# Editing a minibinder against a DUF4188 domain-containing protein

Target, a DUF4188 domain-containing protein from Pseudonocardiaceae: MSRLPVSLTQDFELMPDEARAQVLFISKTRLTLKGFLTGGPLVWKMMRRLKRTPGFVFHKGLFKFPLTTGAIAFFESYEALHDFARSPEHLALVKWGTVPGRVRSGFIRIMRTAPTGSGFGDWIKPEEQESLDRRRLIPIVSKETDWDNELTTSGRTA

Starting binder, 64 residues: DDDFFDDDDDDEEFFIFALELLEDIYDLIEEAGDDDPDEYEKLMELMKDVMKIIMDLFDFDFEF

The site on the target had two parts: a largely hydrophobic helical face, including F36, L37, G40, P41 and W44, and a strand edge running from H59 toward the loop residue F65. The binder laid its first helix on the helical face and paired a short strand with the edge, while its second helix spanned both.

All structures and outcomes here were computed rather than measured, with each effect judged by comparing predicted interfaces. Each variant was made from the best design so far, called the reference, and edits always refer to binder residues.

## 1. E12→L and F60→Y

Binder E12 lay against target W44, and the binder's loop residue F60 against target H59, G61 and L62. The variant showed essentially unchanged predicted binding and was set aside. Both new side chains kept the same partners, suggesting that the tyrosine ring could stand in for phenylalanine.

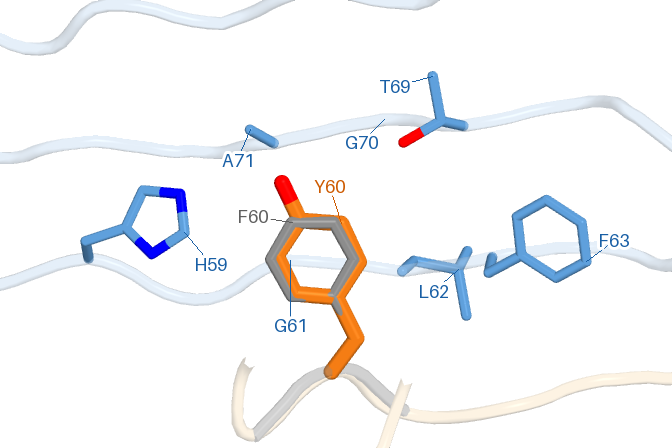
F60→Y near target H59, G61 and L62, with the old side chain gray, the new one orange and target residues blue. Each close-up shows one of several predicted models, with close polar atoms joined by dashes; the text follows the consensus of the predictions, so the two can differ.

## 2. D11→E

Binder D11, in the first helix, touched target W44. Carrying D11→E, the binder was predicted to attach about as firmly, so the reference stood. Glutamate added a methylene but preserved both the charge and the contact.

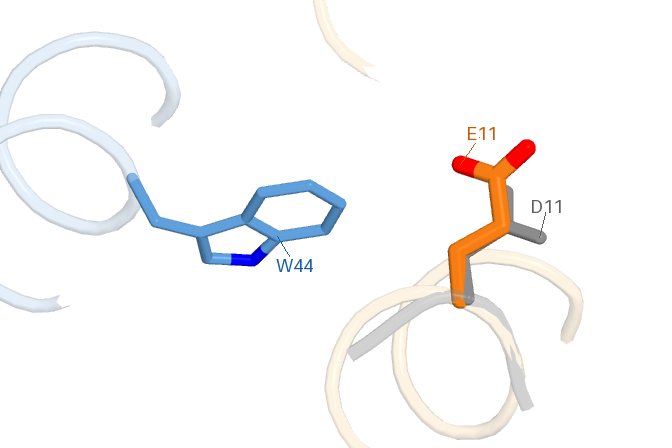
D11→E beside target W44.

## 3. F58→L

Binder F58, at the end of the second helix, rested on target V43, W44 and M47. With F58→L included, the binder was expected to outbind the reference by a wide margin, and it became the new reference.

Leucine kept target V43 and W44 but released M47. Binder L19 gained contacts with target F36, L37 and G40, although a few others disappeared, including a hydrogen bond from binder D59 to target K60. The smaller side chain may have let the first helix settle closer to the target.

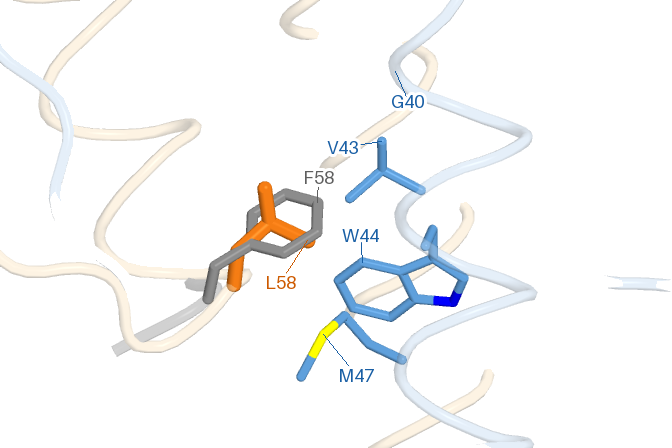
F58→L among target G40, V43, W44 and M47.

## 4. L57→I and D61→E

Binder L57, in the second helix, grazed target W44. On the binder's strand, D61 formed a salt bridge with target K60 and backbone hydrogen bonds with target G61 and F63. Weaker binding was computed for the pair, and it was dropped.

E61 kept those bonds and I57 pressed on target W44, while binder L19 lost target L37. The β-branched isoleucine may have fitted the helix poorly, but neither edit was tested alone.

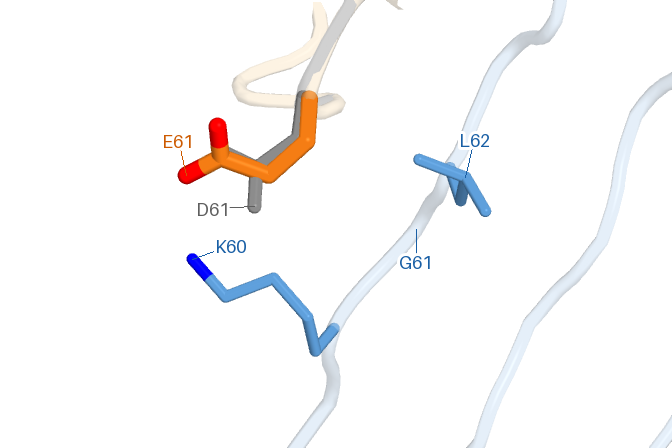
D61→E beside target K60, G61 and L62.

## 5. D3→G and M44→I

Neither binder D3, in a loop, nor M44, in the second helix, touched the target steadily in the reference. The variant showed much the same predicted binding and was not kept. The replacements made no steady contact either, which probably explains the indifference.

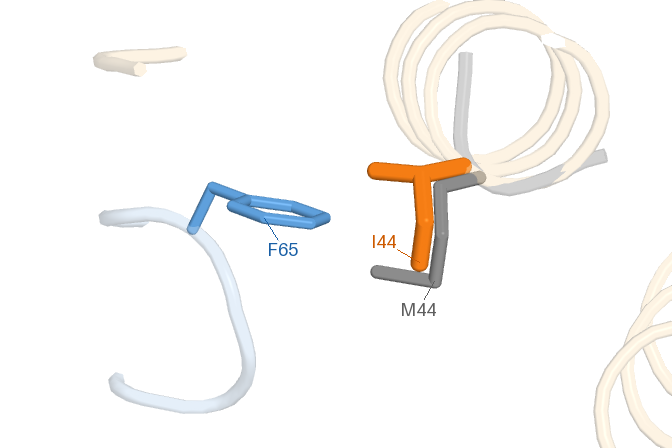
M44→I near target F65.

## 6. E12→K, L22→Y, E23→N and Y26→F

Along the first helix, binder E12 touched target W44 and formed a salt bridge with target R48. Binder L22 met target F36 and L37, E23 met target L37, and Y26 met target L33. Carrying these edits, the binder was predicted to attach far less firmly, and they were discarded.

No reliable bound arrangement emerged. Lysine may have repelled target R48, or tyrosine may have crowded position 22.

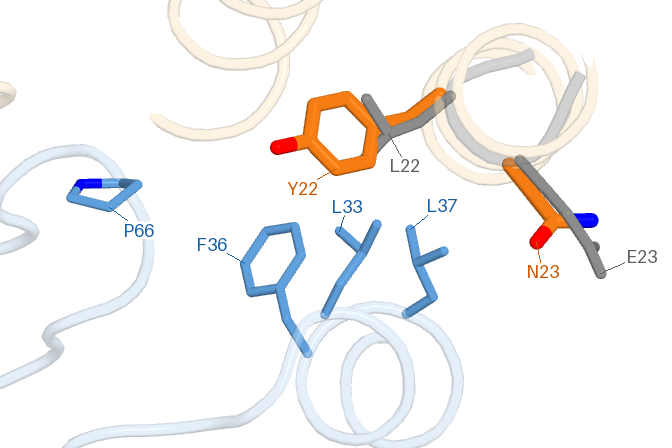
L22→Y and E23→N near target L33, F36 and L37.

## 7. F15→Y, E23→D, L57→Y and F60→L

Binder F15 covered target G40 and W44, and E23 touched target L37. Binder L57 skimmed target W44, and F60 lay along the target strand. With these edits included, the binder was expected to fall far short of the reference, which stayed in place.

Its position on the target was too uncertain to assign contacts. Two tyrosines competing for room near target W44, or the loss of the ring at binder position 60, could have been responsible.

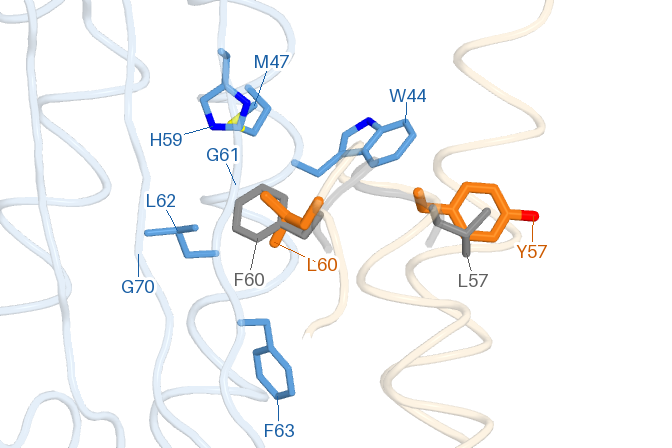
F60→L and L57→Y near target W44, M47, H59 and L62.

## 8. L19→I, M51→E, E63→T and F64→Y

Binder L19 sat on target F36, L37, G40 and P41, and M51 between target F36 and F65. Binder E63 paired with the target backbone, while the terminal F64 only brushed target K64 and F65. Much weaker binding was computed for this set, and it was rejected.

The binder could not be placed with confidence. Burying a charge among aromatic rings at position 51 was a plausible cause, though not an isolated one.

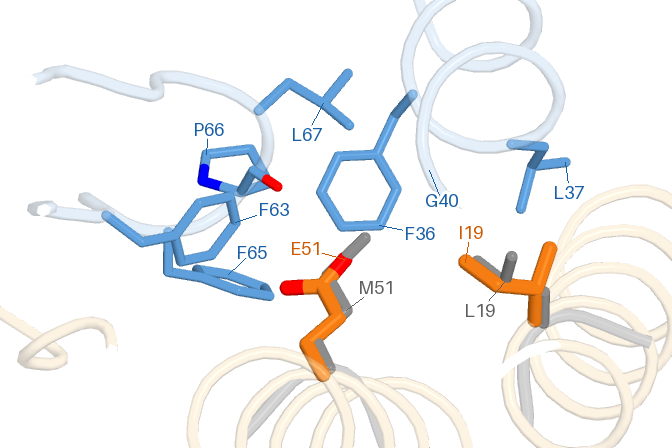
M51→E and L19→I near target F36, L37, F63 and F65.

## 9. L22→V and D61→E

Binder L22 touched target F36 and L37, and D61 held target K60 and the neighboring backbone. The variant showed better predicted binding and became the reference.

Both replacements kept their partners, and binder M44 regained the contact with target F65 that it had lost in variant 3. Because D61→E also appeared in the poorer variant 4, the accompanying edit evidently mattered. Valine may have eased the packing, but the contacts did not settle this.

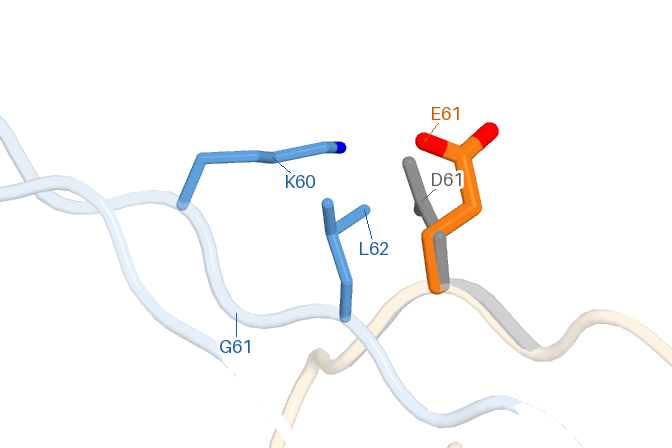
D61→E alongside target K60, G61 and L62.

## 10. M44→I

Binder M44 now leaned on target F65. Carrying M44→I, the binder was predicted to attach with about equal firmness, so methionine stayed. Isoleucine kept the contact and binder M47 also reached that ring, suggesting that either hydrophobic side chain could serve.

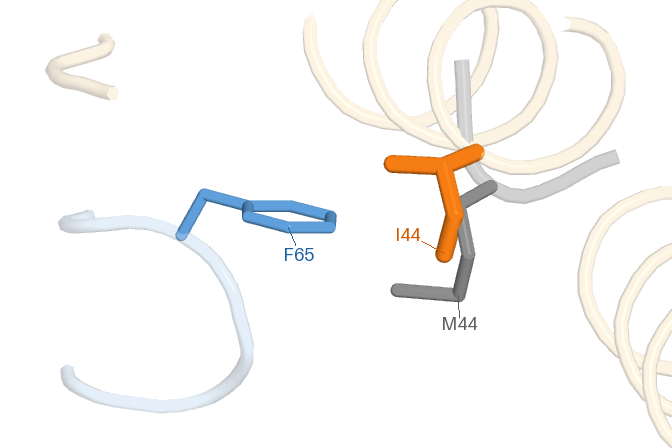
M44→I beside target F65.

## 11. M51→F and E63→A

Binder M51 nestled among target F36, F63 and F65. Binder E63 touched target K64 and made backbone hydrogen bonds with target F63 and F65. With both edits included, the binder was expected to underperform the reference, and they were dropped.

Phenylalanine reached target L67 as well, while alanine kept the backbone bonds but lost target K64. The rigid ring may have fitted less well than flexible methionine, or the acid near that lysine may have been missed.

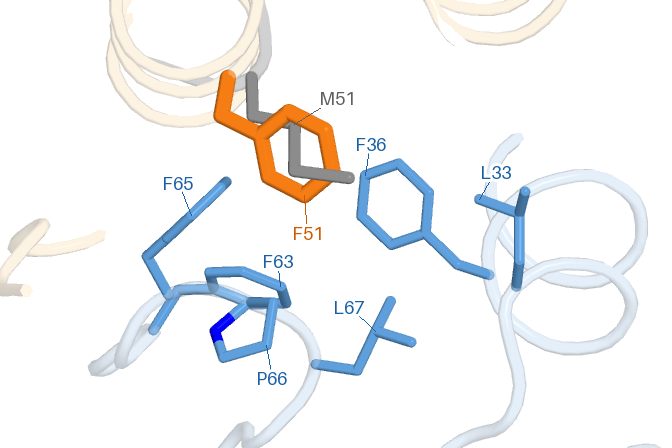
M51→F among target F36, F63, F65 and L67.

## 12. F15→S

Binder F15 lay over target G40 and W44. Much weaker binding was computed for F15→S, and the reference stood.

Serine scarcely reached target W44. Binder L58 also lost target V43, and binder F60 lost target H59. New polar contacts with target R48 and K60 apparently could not make up for the missing hydrophobic cover.

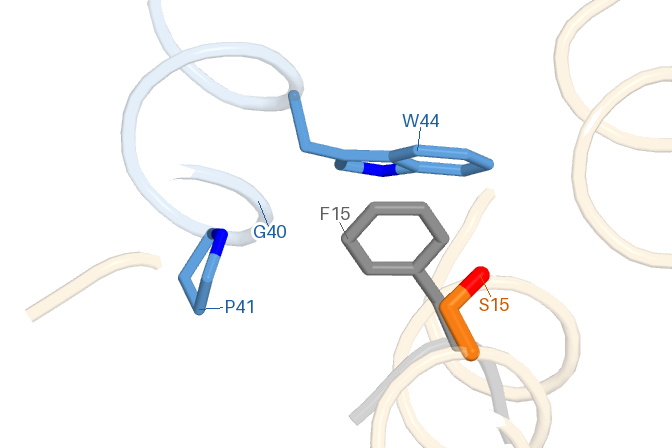
F15→S near target G40, P41 and W44.

## 13. V50→T

Binder V50, in the second helix, had no lasting target contact. The V50→T variant showed roughly unchanged predicted binding and was not adopted. Threonine, similar in shape, also stayed off the interface, so its hydroxyl probably mattered little.

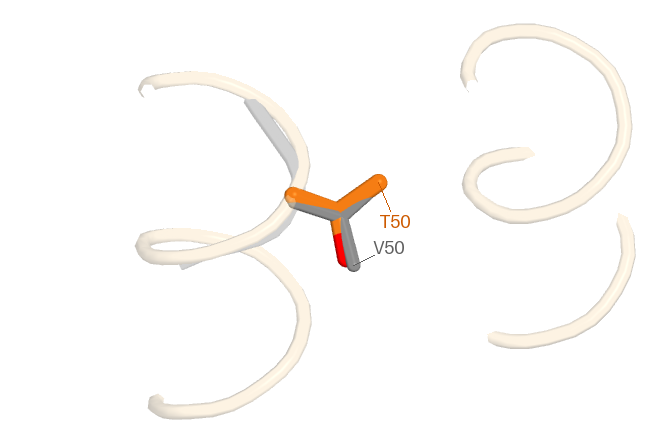
V50→T, with no target residue close enough to be drawn.

## 14. M44→L, M51→S, M55→L and E61→T

The three binder methionines lined the cluster of target F36, F63 and F65, while binder E61 paired with target K60. Carrying these edits, the binder was predicted to attach far less firmly, and none was kept.

No dependable complex was obtained. Serine may have left a gap against the rings, and threonine could not supply the salt bridge, but the effects were inseparable.

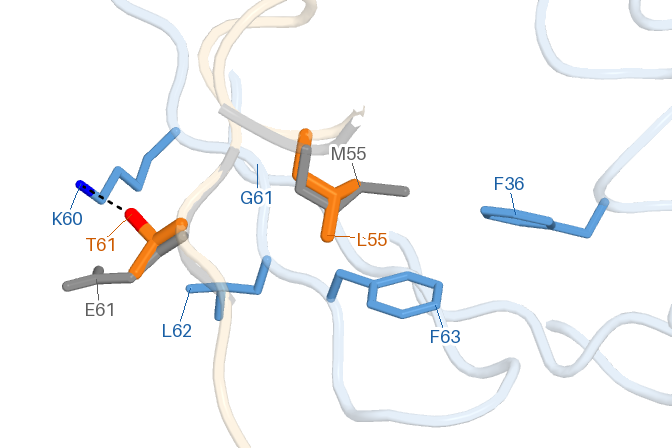
E61→T and M55→L near target F36, K60 and F63.

## 15. D9→E, E12→M, F15→L and F64→D

In the first helix, binder D9 had no steady contact, E12 touched target W44, and F15 covered target G40 and W44. Binder F64 grazed target K64 and F65. With these edits included, the binder was expected to outbind the reference, and all four were carried forward.

M12 spread across target P41, W44 and K45, L15 kept target W44, and E9 stayed free. Binder D64 made a backbone hydrogen bond to target K64, and binder D59 gained a salt bridge with target K51. Broader packing and the added polar contacts may both have helped. Unlike serine, leucine seemingly retained enough nonpolar bulk at position 15.

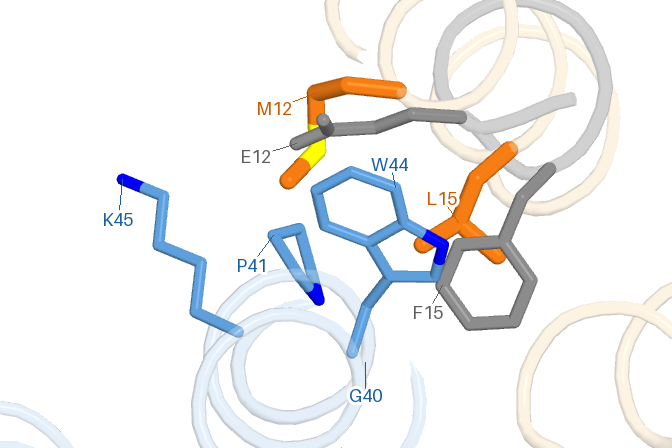
E12→M and F15→L near target G40, P41, W44 and K45.

## 16. M44→I

Binder M44 still rested on target F65. Essentially unaltered binding was computed for M44→I, and the reference was retained. Isoleucine again kept the contact, consistent with a tolerant position.

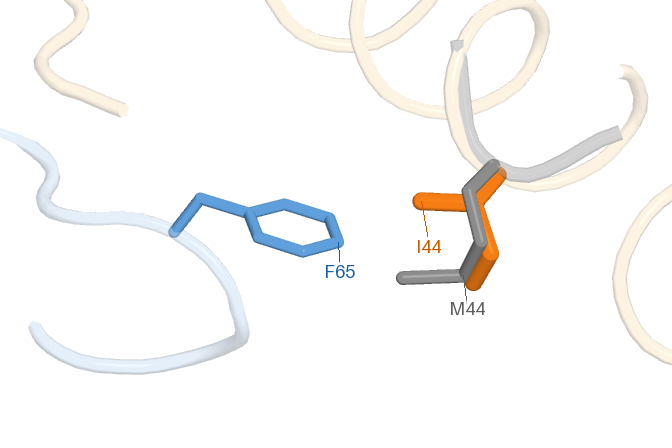
M44→I next to target F65.

## What the predictions favored

The best design was variant 15: DDDFFDDDEDDMEFLIFALELVEDIYDLIEEAGDDDPDEYEKLMELMKDVMKIIMDLLDFEFED

It carried D9→E, E12→M, F15→L, L22→V, F58→L, D61→E and F64→D. Its interface was confidently modelled, and its predicted binding was far better than that of the starting binder.

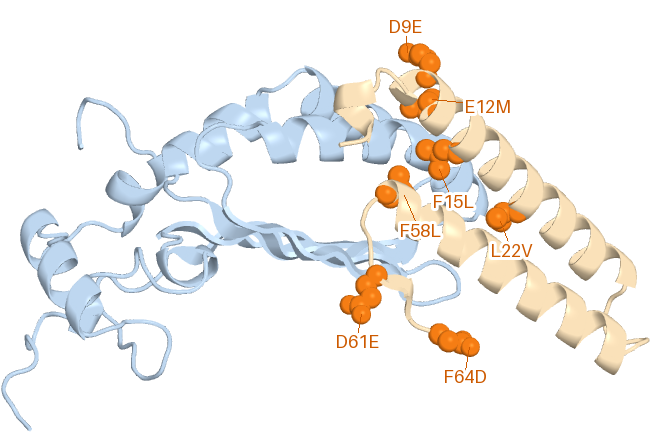
The final complex, with the target pale blue, the binder pale orange and side chains that differ from the start as orange spheres.

On the target's helical face, the predictions favored moderately sized hydrophobic side chains. Leucine in place of phenylalanine at binder position 58 was the clearest case, while M12, L15 and V22 were supported only in combinations. Binder L19 spanned this face, and M51 and M55 met the target's phenylalanine cluster.

At the strand edge, the favored design kept a ring at binder position 60, backbone pairing through 61 and 63, and acids facing target K51, K60 and K64. Conservative edits at binder positions 11, 44 and 50 made little difference.

The predictions argued most directly against a small polar residue at binder position 15. With less certainty, since the edits came in groups, they also disfavored lysine at 12, tyrosine at 22 or 57, and charged, small polar or aromatic replacements for M51.